Nanobody edits against region 4 of sigma-70

The target was region 4 of sigma-70 from Mageeibacillus indolicus, and the site was a largely helical surface with an adjoining loop. All structures and binding outcomes described here were computed, and none was measured in an assay.

Target sequence: MSMEFDALLKKDLTVTSLFDFYGELLPPETKEILHLKYEEDFSYSEIAEHLSISRQAVHLRLQRAVQKLWECETALHGIQRWQERQAKYMAAERALQAADYEETRRILRELEATDA

Starting nanobody: QVQLVESGGGLVQAGGSLRLACIASGRSGILAAGAWFRQAPGKEREFVAAISRSDGSTYYGESVKGRFTISRDNAKNTVYLQMNRLKPEDTAVYFCAAGFVWDDDAGDPDFYNFWGQGTQVTVSS

Predicted structure:
């Protein structure tokens, strides 16, 4: 289980987790500014120099970029659905380890229904 | 779905104190900035205070510096405004605001993505 999935299982919603989940939907320029800020830990001044834009433009571009990521999750609920499925897989594994086959099958049927 | 709800407004005599709270509901961990603005009748909305979620840096409007204190409780998704030595000029609707990013120029309302409905503060002489 990756570090992003561990954070999601703890129900923290961060820019990094949104970027990992939805980043490939973003235009290259938007991915770059998010990468610089949240993966390379550049300051606003360093981003401004790197992209040859003002600090105000960095702020507005980051604000829009994070808003786009947030809108993706709001519309698609991809991280929420993934968290719910992961919790059910873990519960099924625990039930199987306890030899509770009725509970194991019940959870697996729930997973099949949500995949429809 | 982030919603901001203010509480703690009301009527107070000059020289008194009030504490406002702004509670963010929903998955608010994405928010990096919290702020308070106020608007008196017939006036433009005025920046009051802002706080960074990450390092707790604070900024204050000149008219409230030294009298008001902004603070946060990240575990409760709440930002507070402690208002001391209140004056009739502090009478306004106080709005909570929150933004996806933090910047040193915290007073620009265009930098905030979410706004509460406001809570009335009235300071009688």
């Amino acid at each position: 289980m990756s570090m992003e999935f561990d954070a999601l299982l703890k129900k923290d919603l961060t820019v990094t987790s949104l970027f990992d989940f939805y980043g490939e939907l973003l235009p290259p320029e938007t991915k770059e500014i998010l990468h610089l800020k949240y993966e390379e830990d550049f300051s606003y001044s360093e981003i401004a120099e790197h992209l040859s834009i003002s600090r105000q433009a960095v702020h507005l571009r980051l604000q829009r970029a994070v808003q786009k990521l947030w809108e993706c999750e709001t519309a698609l609920h991809g991280i929420q659905r993934w968290q719910e499925r992961q919790a059910k897989y873990m519960a099924a594994e625990r039930a199987l380890q306890a030899a509770d086959y009725e509970e194991t099958r019940r959870i697996l049927r729930e997973l099949e229904a949500t995949d429809a | 779905q982030v919603q901001l709800v203010e509480s703690g407004g009301g009527l107070v005599q000059a020289g008194g104190s009030l504490r406002l709270a702004c509670i963010a509901s929903g998955r608010s961990g994405i928010l990096a900035a919290g702020a308070w603005f106020r608007q008196a009748p017939g006036k433009e909305r005025e920046f009051v205070a802002a706080i960074s979620r990450s390092d707790g840096s604070t900024y204050y409007g000149e008219s409230v510096k030294g009298r008001f204190t902004i603070s946060r409780d990240n575990a409760k998704n709440t930002v507070y405004l402690q208002m001391n030595r209140l004056k009739p000029e502090d009478t306004a609707v106080y709005f909570c605001a929150a933004g996806f990013v933090w910047d040193d120029d915290a007073g620009d309302p265009d930098f905030y993505n979410f706004w509460g409905q406001g809570t009335q503060v009235t300071v009688s002489s």

Numbering is sequential along each chain and follows no antibody scheme. Initially, the binder's CDR3 lay against target Y44 and the helix bearing R55, H59, Q63 and W70, while CDR1 reached the target loop around L13. Each mutant was made from, and compared with, the best design so far, called the working design.

The first mutant carried D110→N and Y112→Q. The D110 backbone had hydrogen-bonded to target Q63, which Y112 only grazed. So edited, the binder was predicted to bind less strongly. No reliable pose emerged to explain why.

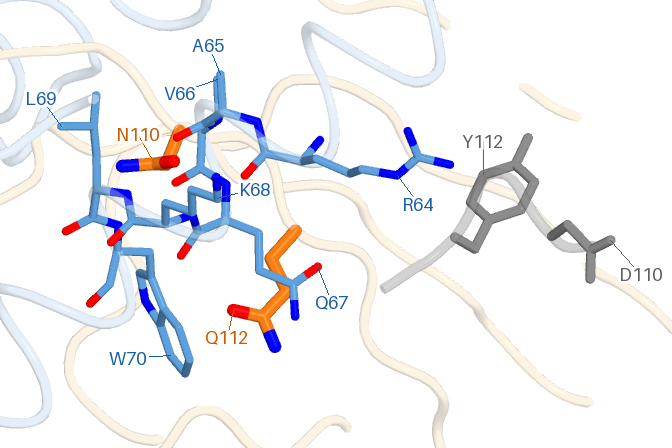
D110→N and Y112→Q overlaid on the earlier pose, with old side chains gray, new ones orange and target residues, including Q67 and W70, blue. The close-ups each come from a single predicted structure, whose polar contacts are dashed; the discussion ignores those that don't recur across predictions.

F100→I and F111→L replaced two aromatic rings, the first resting on target V66, Q67 and W70, the second on H59 and L60. In the predictions, this mutant performed like the working design and was not kept. The pose shifted, placing I100 against target Q63 and V66 and L111 against Y44, so new contacts may have offset those lost.

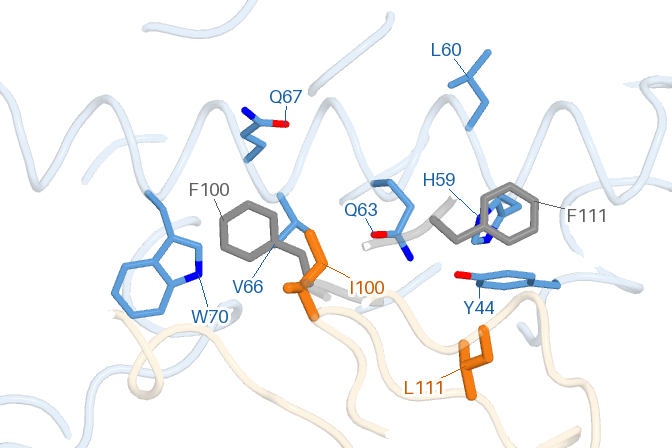
F100→I and F111→L near target Y44, H59, Q63 and W70.

F100→L and F114→H altered two residues that both leaned on target W70. The complex was expected to form less readily. Its geometry was uncertain, but a smaller side chain and a more polar ring may have covered the tryptophan poorly.

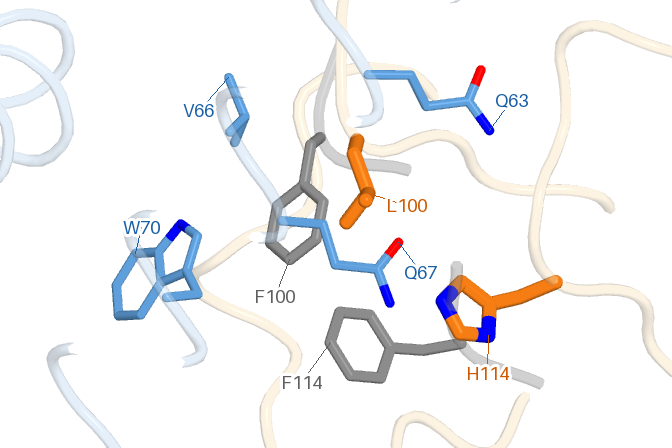
F100→L and F114→H near target V66, Q67 and W70.

D103→K and D105→R reversed two charges. D103 had formed a salt bridge with target R55 and a hydrogen bond with H59, while D105 brushed Q56. Predicted binding weakened. No dependable pose was found, though repulsion from target R55 is a plausible cause.

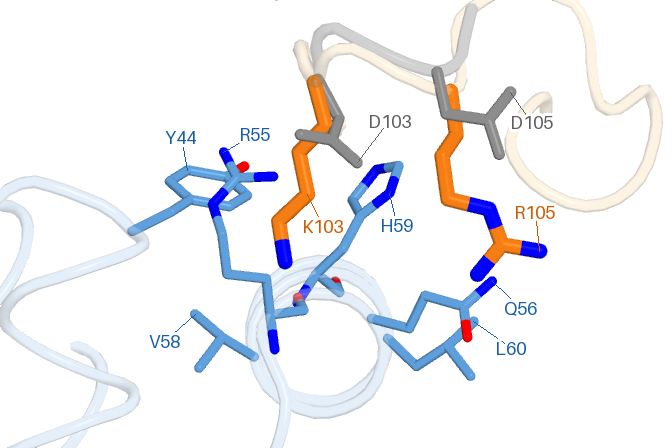
D103→K and D105→R overlaid on the earlier pose, near target R55, Q56 and H59.

I30→F was paired with Y112→R. I30 had nestled among target V15, L18 and V66, whereas Y112 scarcely reached Q63. The modelled mutant underperformed the working design and could not be placed with confidence. A ring may have been too bulky for that hydrophobic patch, although the arginine could also have mattered.

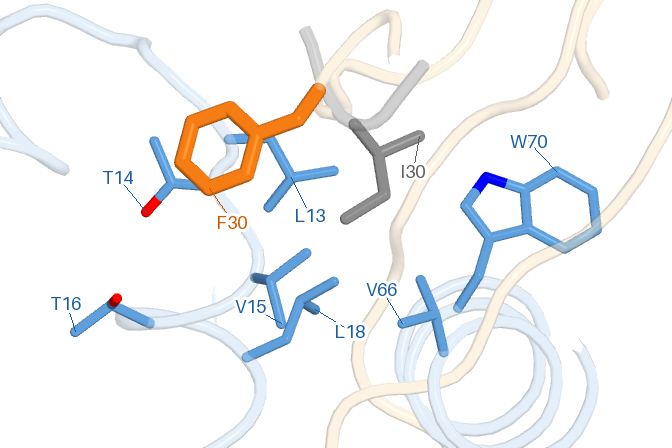
I30→F overlaid on the earlier pose, near target V15, L18 and V66.

V101→Q and F111→N introduced amides where V101 had touched target H59, L62 and Q63, and F111 had covered H59 and L60. The complex was predicted to form less readily. Its pose was unresolved, but hydrophobic cover for the target leucines may have been lost.

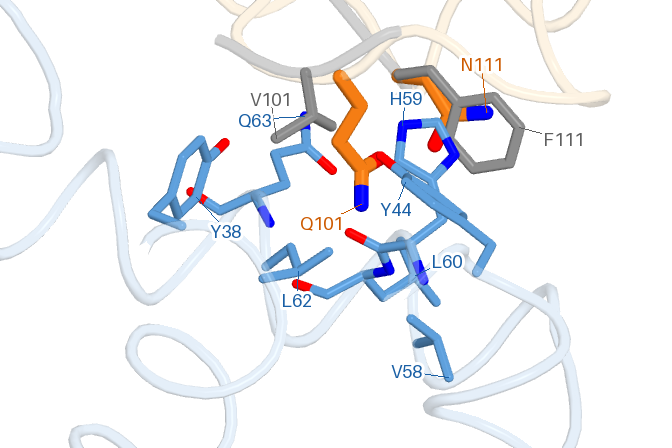
V101→Q and F111→N overlaid on the earlier pose, near target H59, L60 and L62.

V101→T changed the same valine, alongside N113→Y at a residue that only skimmed target Q63 and Q67. This mutant was predicted to bind far more strongly and became the working design. T101 hydrogen-bonded to target H59 while still touching L62 and Q63, and Y113 lay on Q67 and hydrogen-bonded to E71. Binder D105 also replaced D103 in hydrogen bonding to target H59. Threonine offers a hydroxyl within valine's shape, and tyrosine offers reach, so either or both could explain the gain.

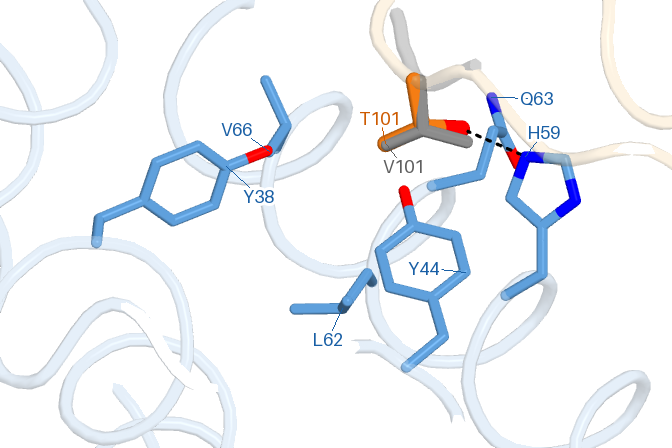
V101→T near target H59, L62 and Q63.

D105→Y and F111→L replaced the aspartate now bonded to target H59 and the ring lying on H59, L60 and Q63. The computed result fell far short of the working design. No clear pose emerged, so loss of the aspartate's bond or charge is only a possible reason.

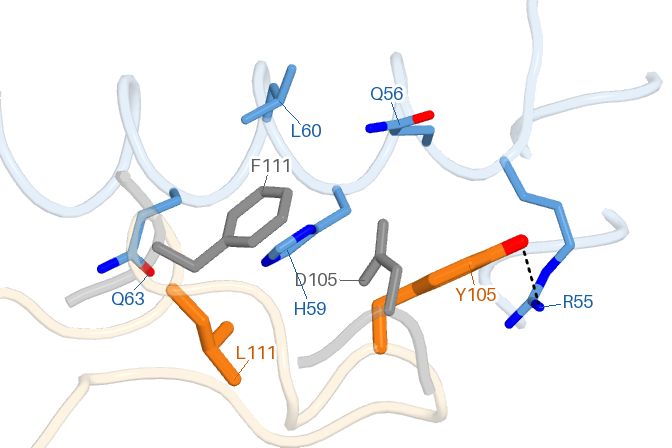
F111→L and D105→Y near target R55, H59 and L60.

F111→L was next combined with P109→R, at a proline with no steady target contact. The complex was expected to form much less readily. L111 retained the ring's partners and R109 found none, but the hydrogen bonds from D105 to target H59 and from Y113 to target E71 vanished. Removing a rigid proline or adding positive charge may have disturbed the loop.

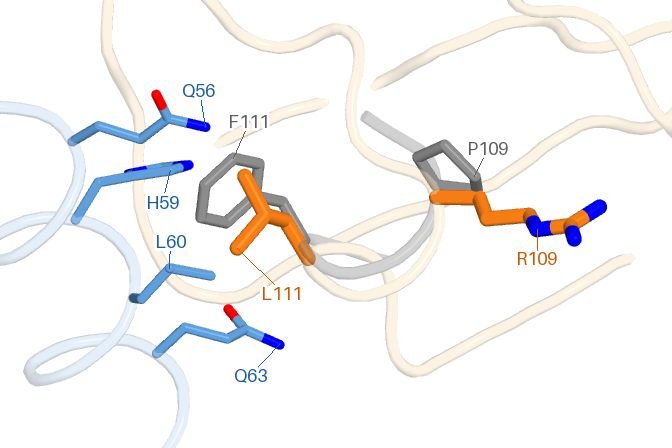
F111→L and P109→R near target H59, L60 and Q63.

T101→V and W102→F removed the hydroxyl bonded to target H59 and shrank a residue whose backbone bonded to Y44. Predicted binding was far weaker. The missing hydroxyl may have contributed, but there was no trustworthy pose to inspect.

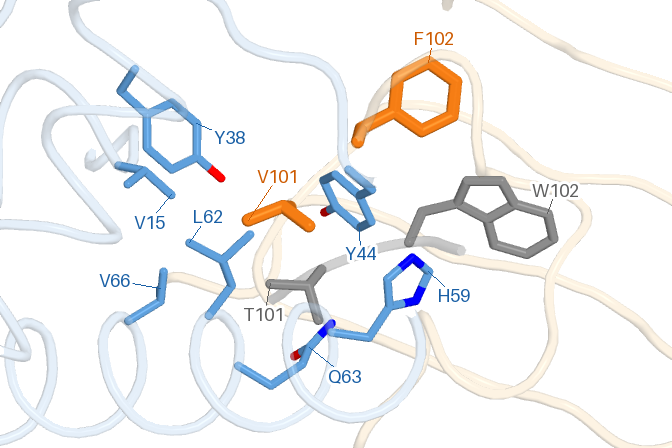
T101→V and W102→F near target Y44, H59 and L62.

T101→V with F111→L changed two neighbours of target H59. This mutant greatly underperformed the working design in the predictions. V101 still touched target L62 and Q63 but made no hydrogen bond, L111 hardly reached the surface, and binder D105 and Y113 lost their hydrogen bonds. New salt bridges to target D12 and R55 apparently did not compensate.

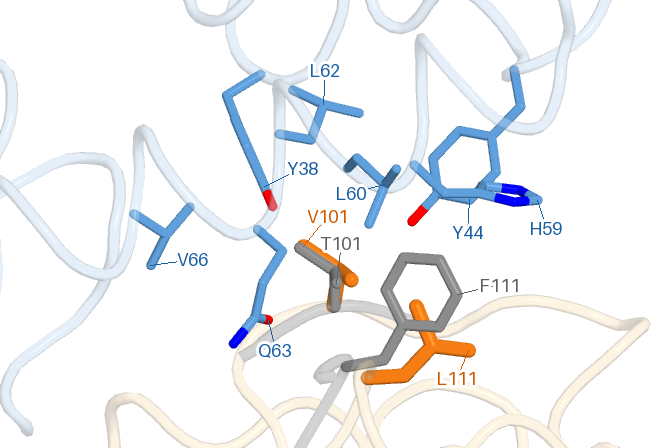
T101→V and F111→L near target H59, L60, L62 and Q63.

F111→D and F114→R put charges where rings had covered target L60 and W70, respectively. The complex was predicted to form far less readily. Its arrangement was uncertain, but burying charges against such nonpolar surfaces was probably costly.

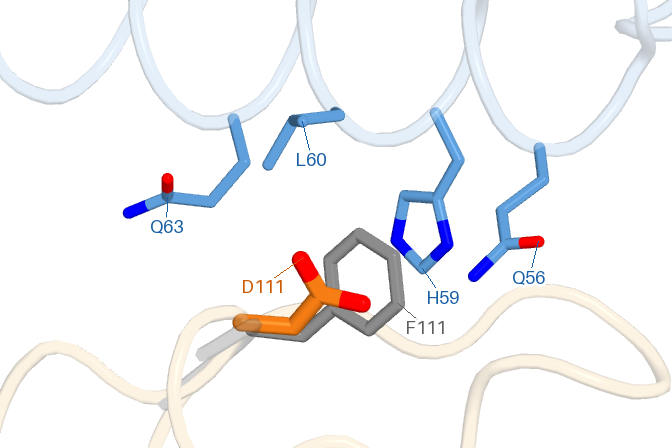
F111→D overlaid on the earlier pose, near target H59, L60 and Q63.

F100→L and F111→N removed rings lying along the target helix between H59 and W70. The binder was expected to bind much less strongly. It had no well-defined pose, and reduced hydrophobic contact remains a tentative explanation.

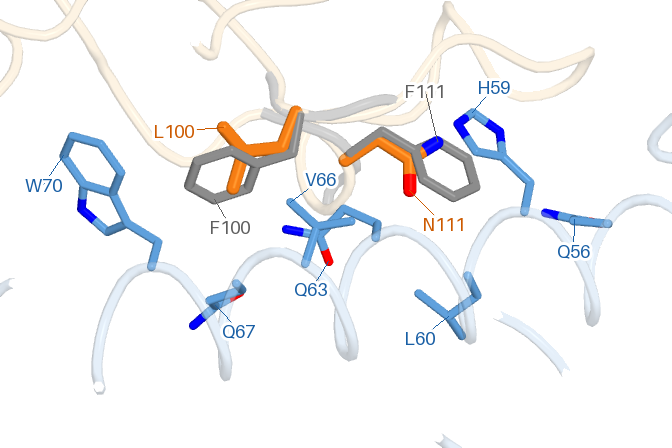
F100→L and F111→N overlaid on the earlier pose, near target L60, V66 and W70.

I30→Y enlarged the residue beside target V15 and L18, while Y113→S shortened the one reaching Q67 and E71. The modelled mutant fared far worse than the working design and lacked a reliable pose. Crowding at the first position or lost reach at the second could have been responsible.

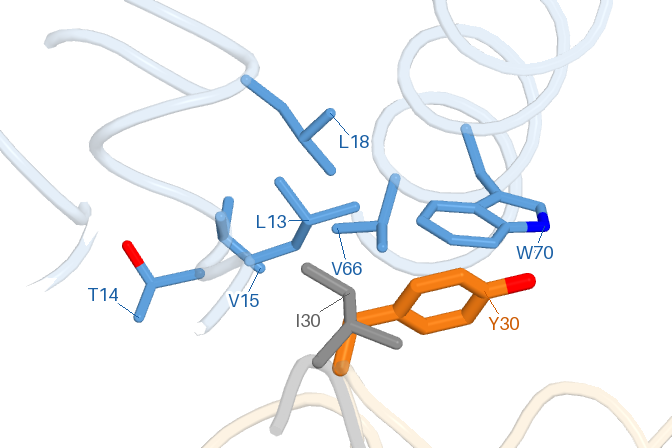
I30→Y near target L13, V15, L18 and W70.

R53→W changed a CDR2 residue with no steady target contact, and F111→L again replaced the ring on target H59, L60 and Q63. The complex was predicted to form more readily, and this mutant became the working design. W53 made no steady contact either, L111 rested on target H59 and L60, and the binder's D103 backbone gained a hydrogen bond to H59. These contacts do not clearly explain the gain or assign it to either edit.

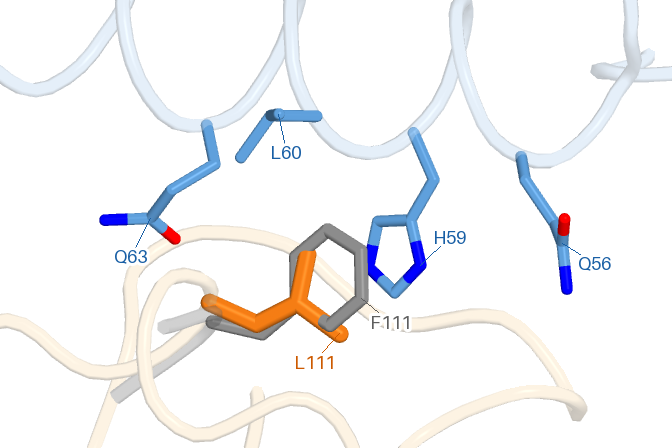
F111→L near target H59, L60 and Q63.

S28→I altered a residue without a steady partner, and W102→F one whose backbone bonded to target Y44. Predicted binding was weaker. I28 stayed clear of the target and F102 kept the bond, but the binder's D103 backbone lost its bond to target H59, suggesting an indirect effect on loop shape.

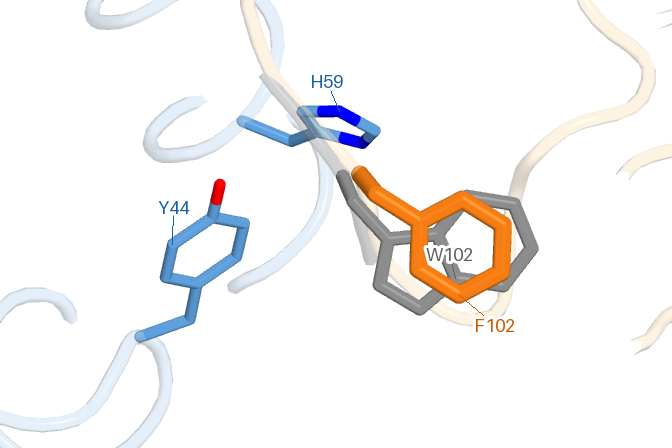
W102→F near target Y44 and H59.

T101→V and P109→R replaced the threonine, now hydrogen-bonded to target H59 and Q63, and the proline, still without steady contact. The mutant was predicted to underperform the working design by a wide margin. V101 touched target L62 and Q63 without those bonds, R109 found no partner, and L111 left target L60. Lost polar contacts probably contributed.

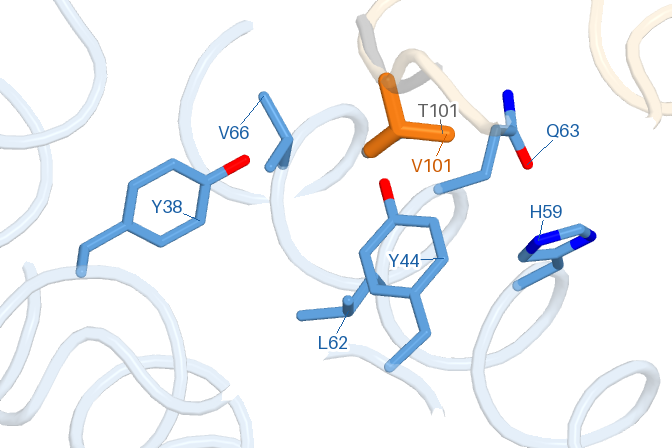
T101→V near target H59, L62 and Q63.

T101→V and W102→F were revisited in this working design, at the contacts with target H59, Q63 and Y44. The complex was expected to form far less readily. F102 kept its backbone bond, whereas V101 lost the threonine's hydrogen bonds. W102→F had cost less alongside S28→I, which points to the threonine's importance without isolating it.

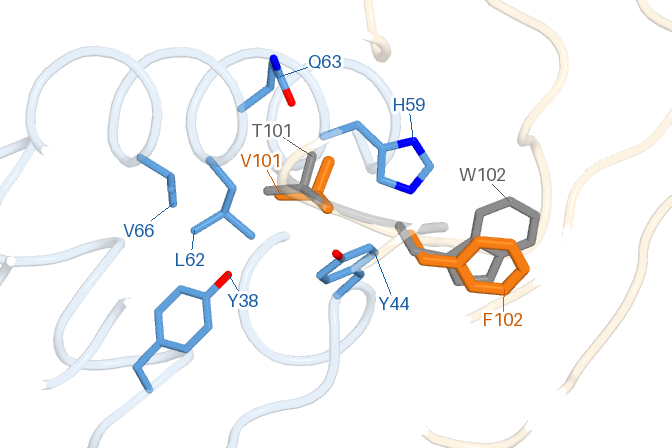
T101→V and W102→F near target Y44, H59 and Q63.

The best design overall carried R53→W, V101→T, F111→L and N113→Y. It was predicted to bind far better than the start, with moderate confidence in the modelled interface.

Final sequence: QVQLVESGGGLVQAGGSLRLACIASGRSGILAAGAWFRQAPGKEREFVAAISWSDGSTYYGESVKGRFTISRDNAKNTVYLQMNRLKPEDTAVYFCAAGFTWDDDAGDPDLYYFWGQGTQVTVSS

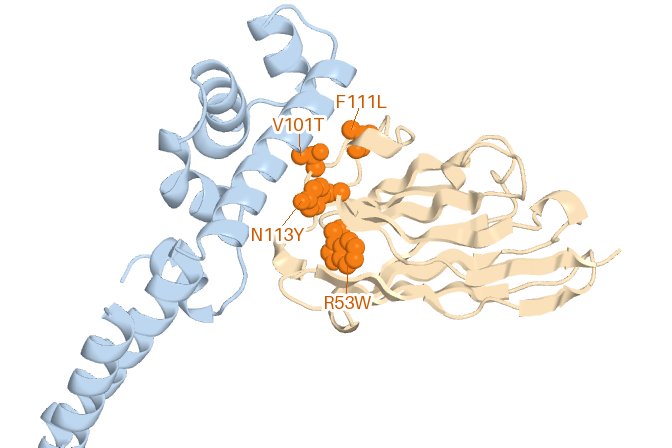
The final complex, with the target pale blue, the binder pale orange and side chains that differ from the start shown as orange spheres.

The predictions favored a binder that combined polar and hydrophobic contacts along the target helix. Binder position 101 was best served by threonine, small and able to hydrogen-bond to target H59 and Q63. Aspartates at binder positions 103 to 105 suited the surface around target R55, and Y113 reached target E71. Aromatic F100 and F114 covered target W70, while aliphatic I30 fitted against target V15 and L18. Binder position 111 appeared to need a hydrophobic side chain beside target H59 and L60, with leucine's outcome depending on its accompanying edit. Because all edits came in pairs, individual effects remain inferences. With that caveat, the predictions favored keeping binder P109 and W102, and avoiding rings at 30, a return to valine at 101, positive charges at 103 and 105, and polar or charged replacements at 111 and 114.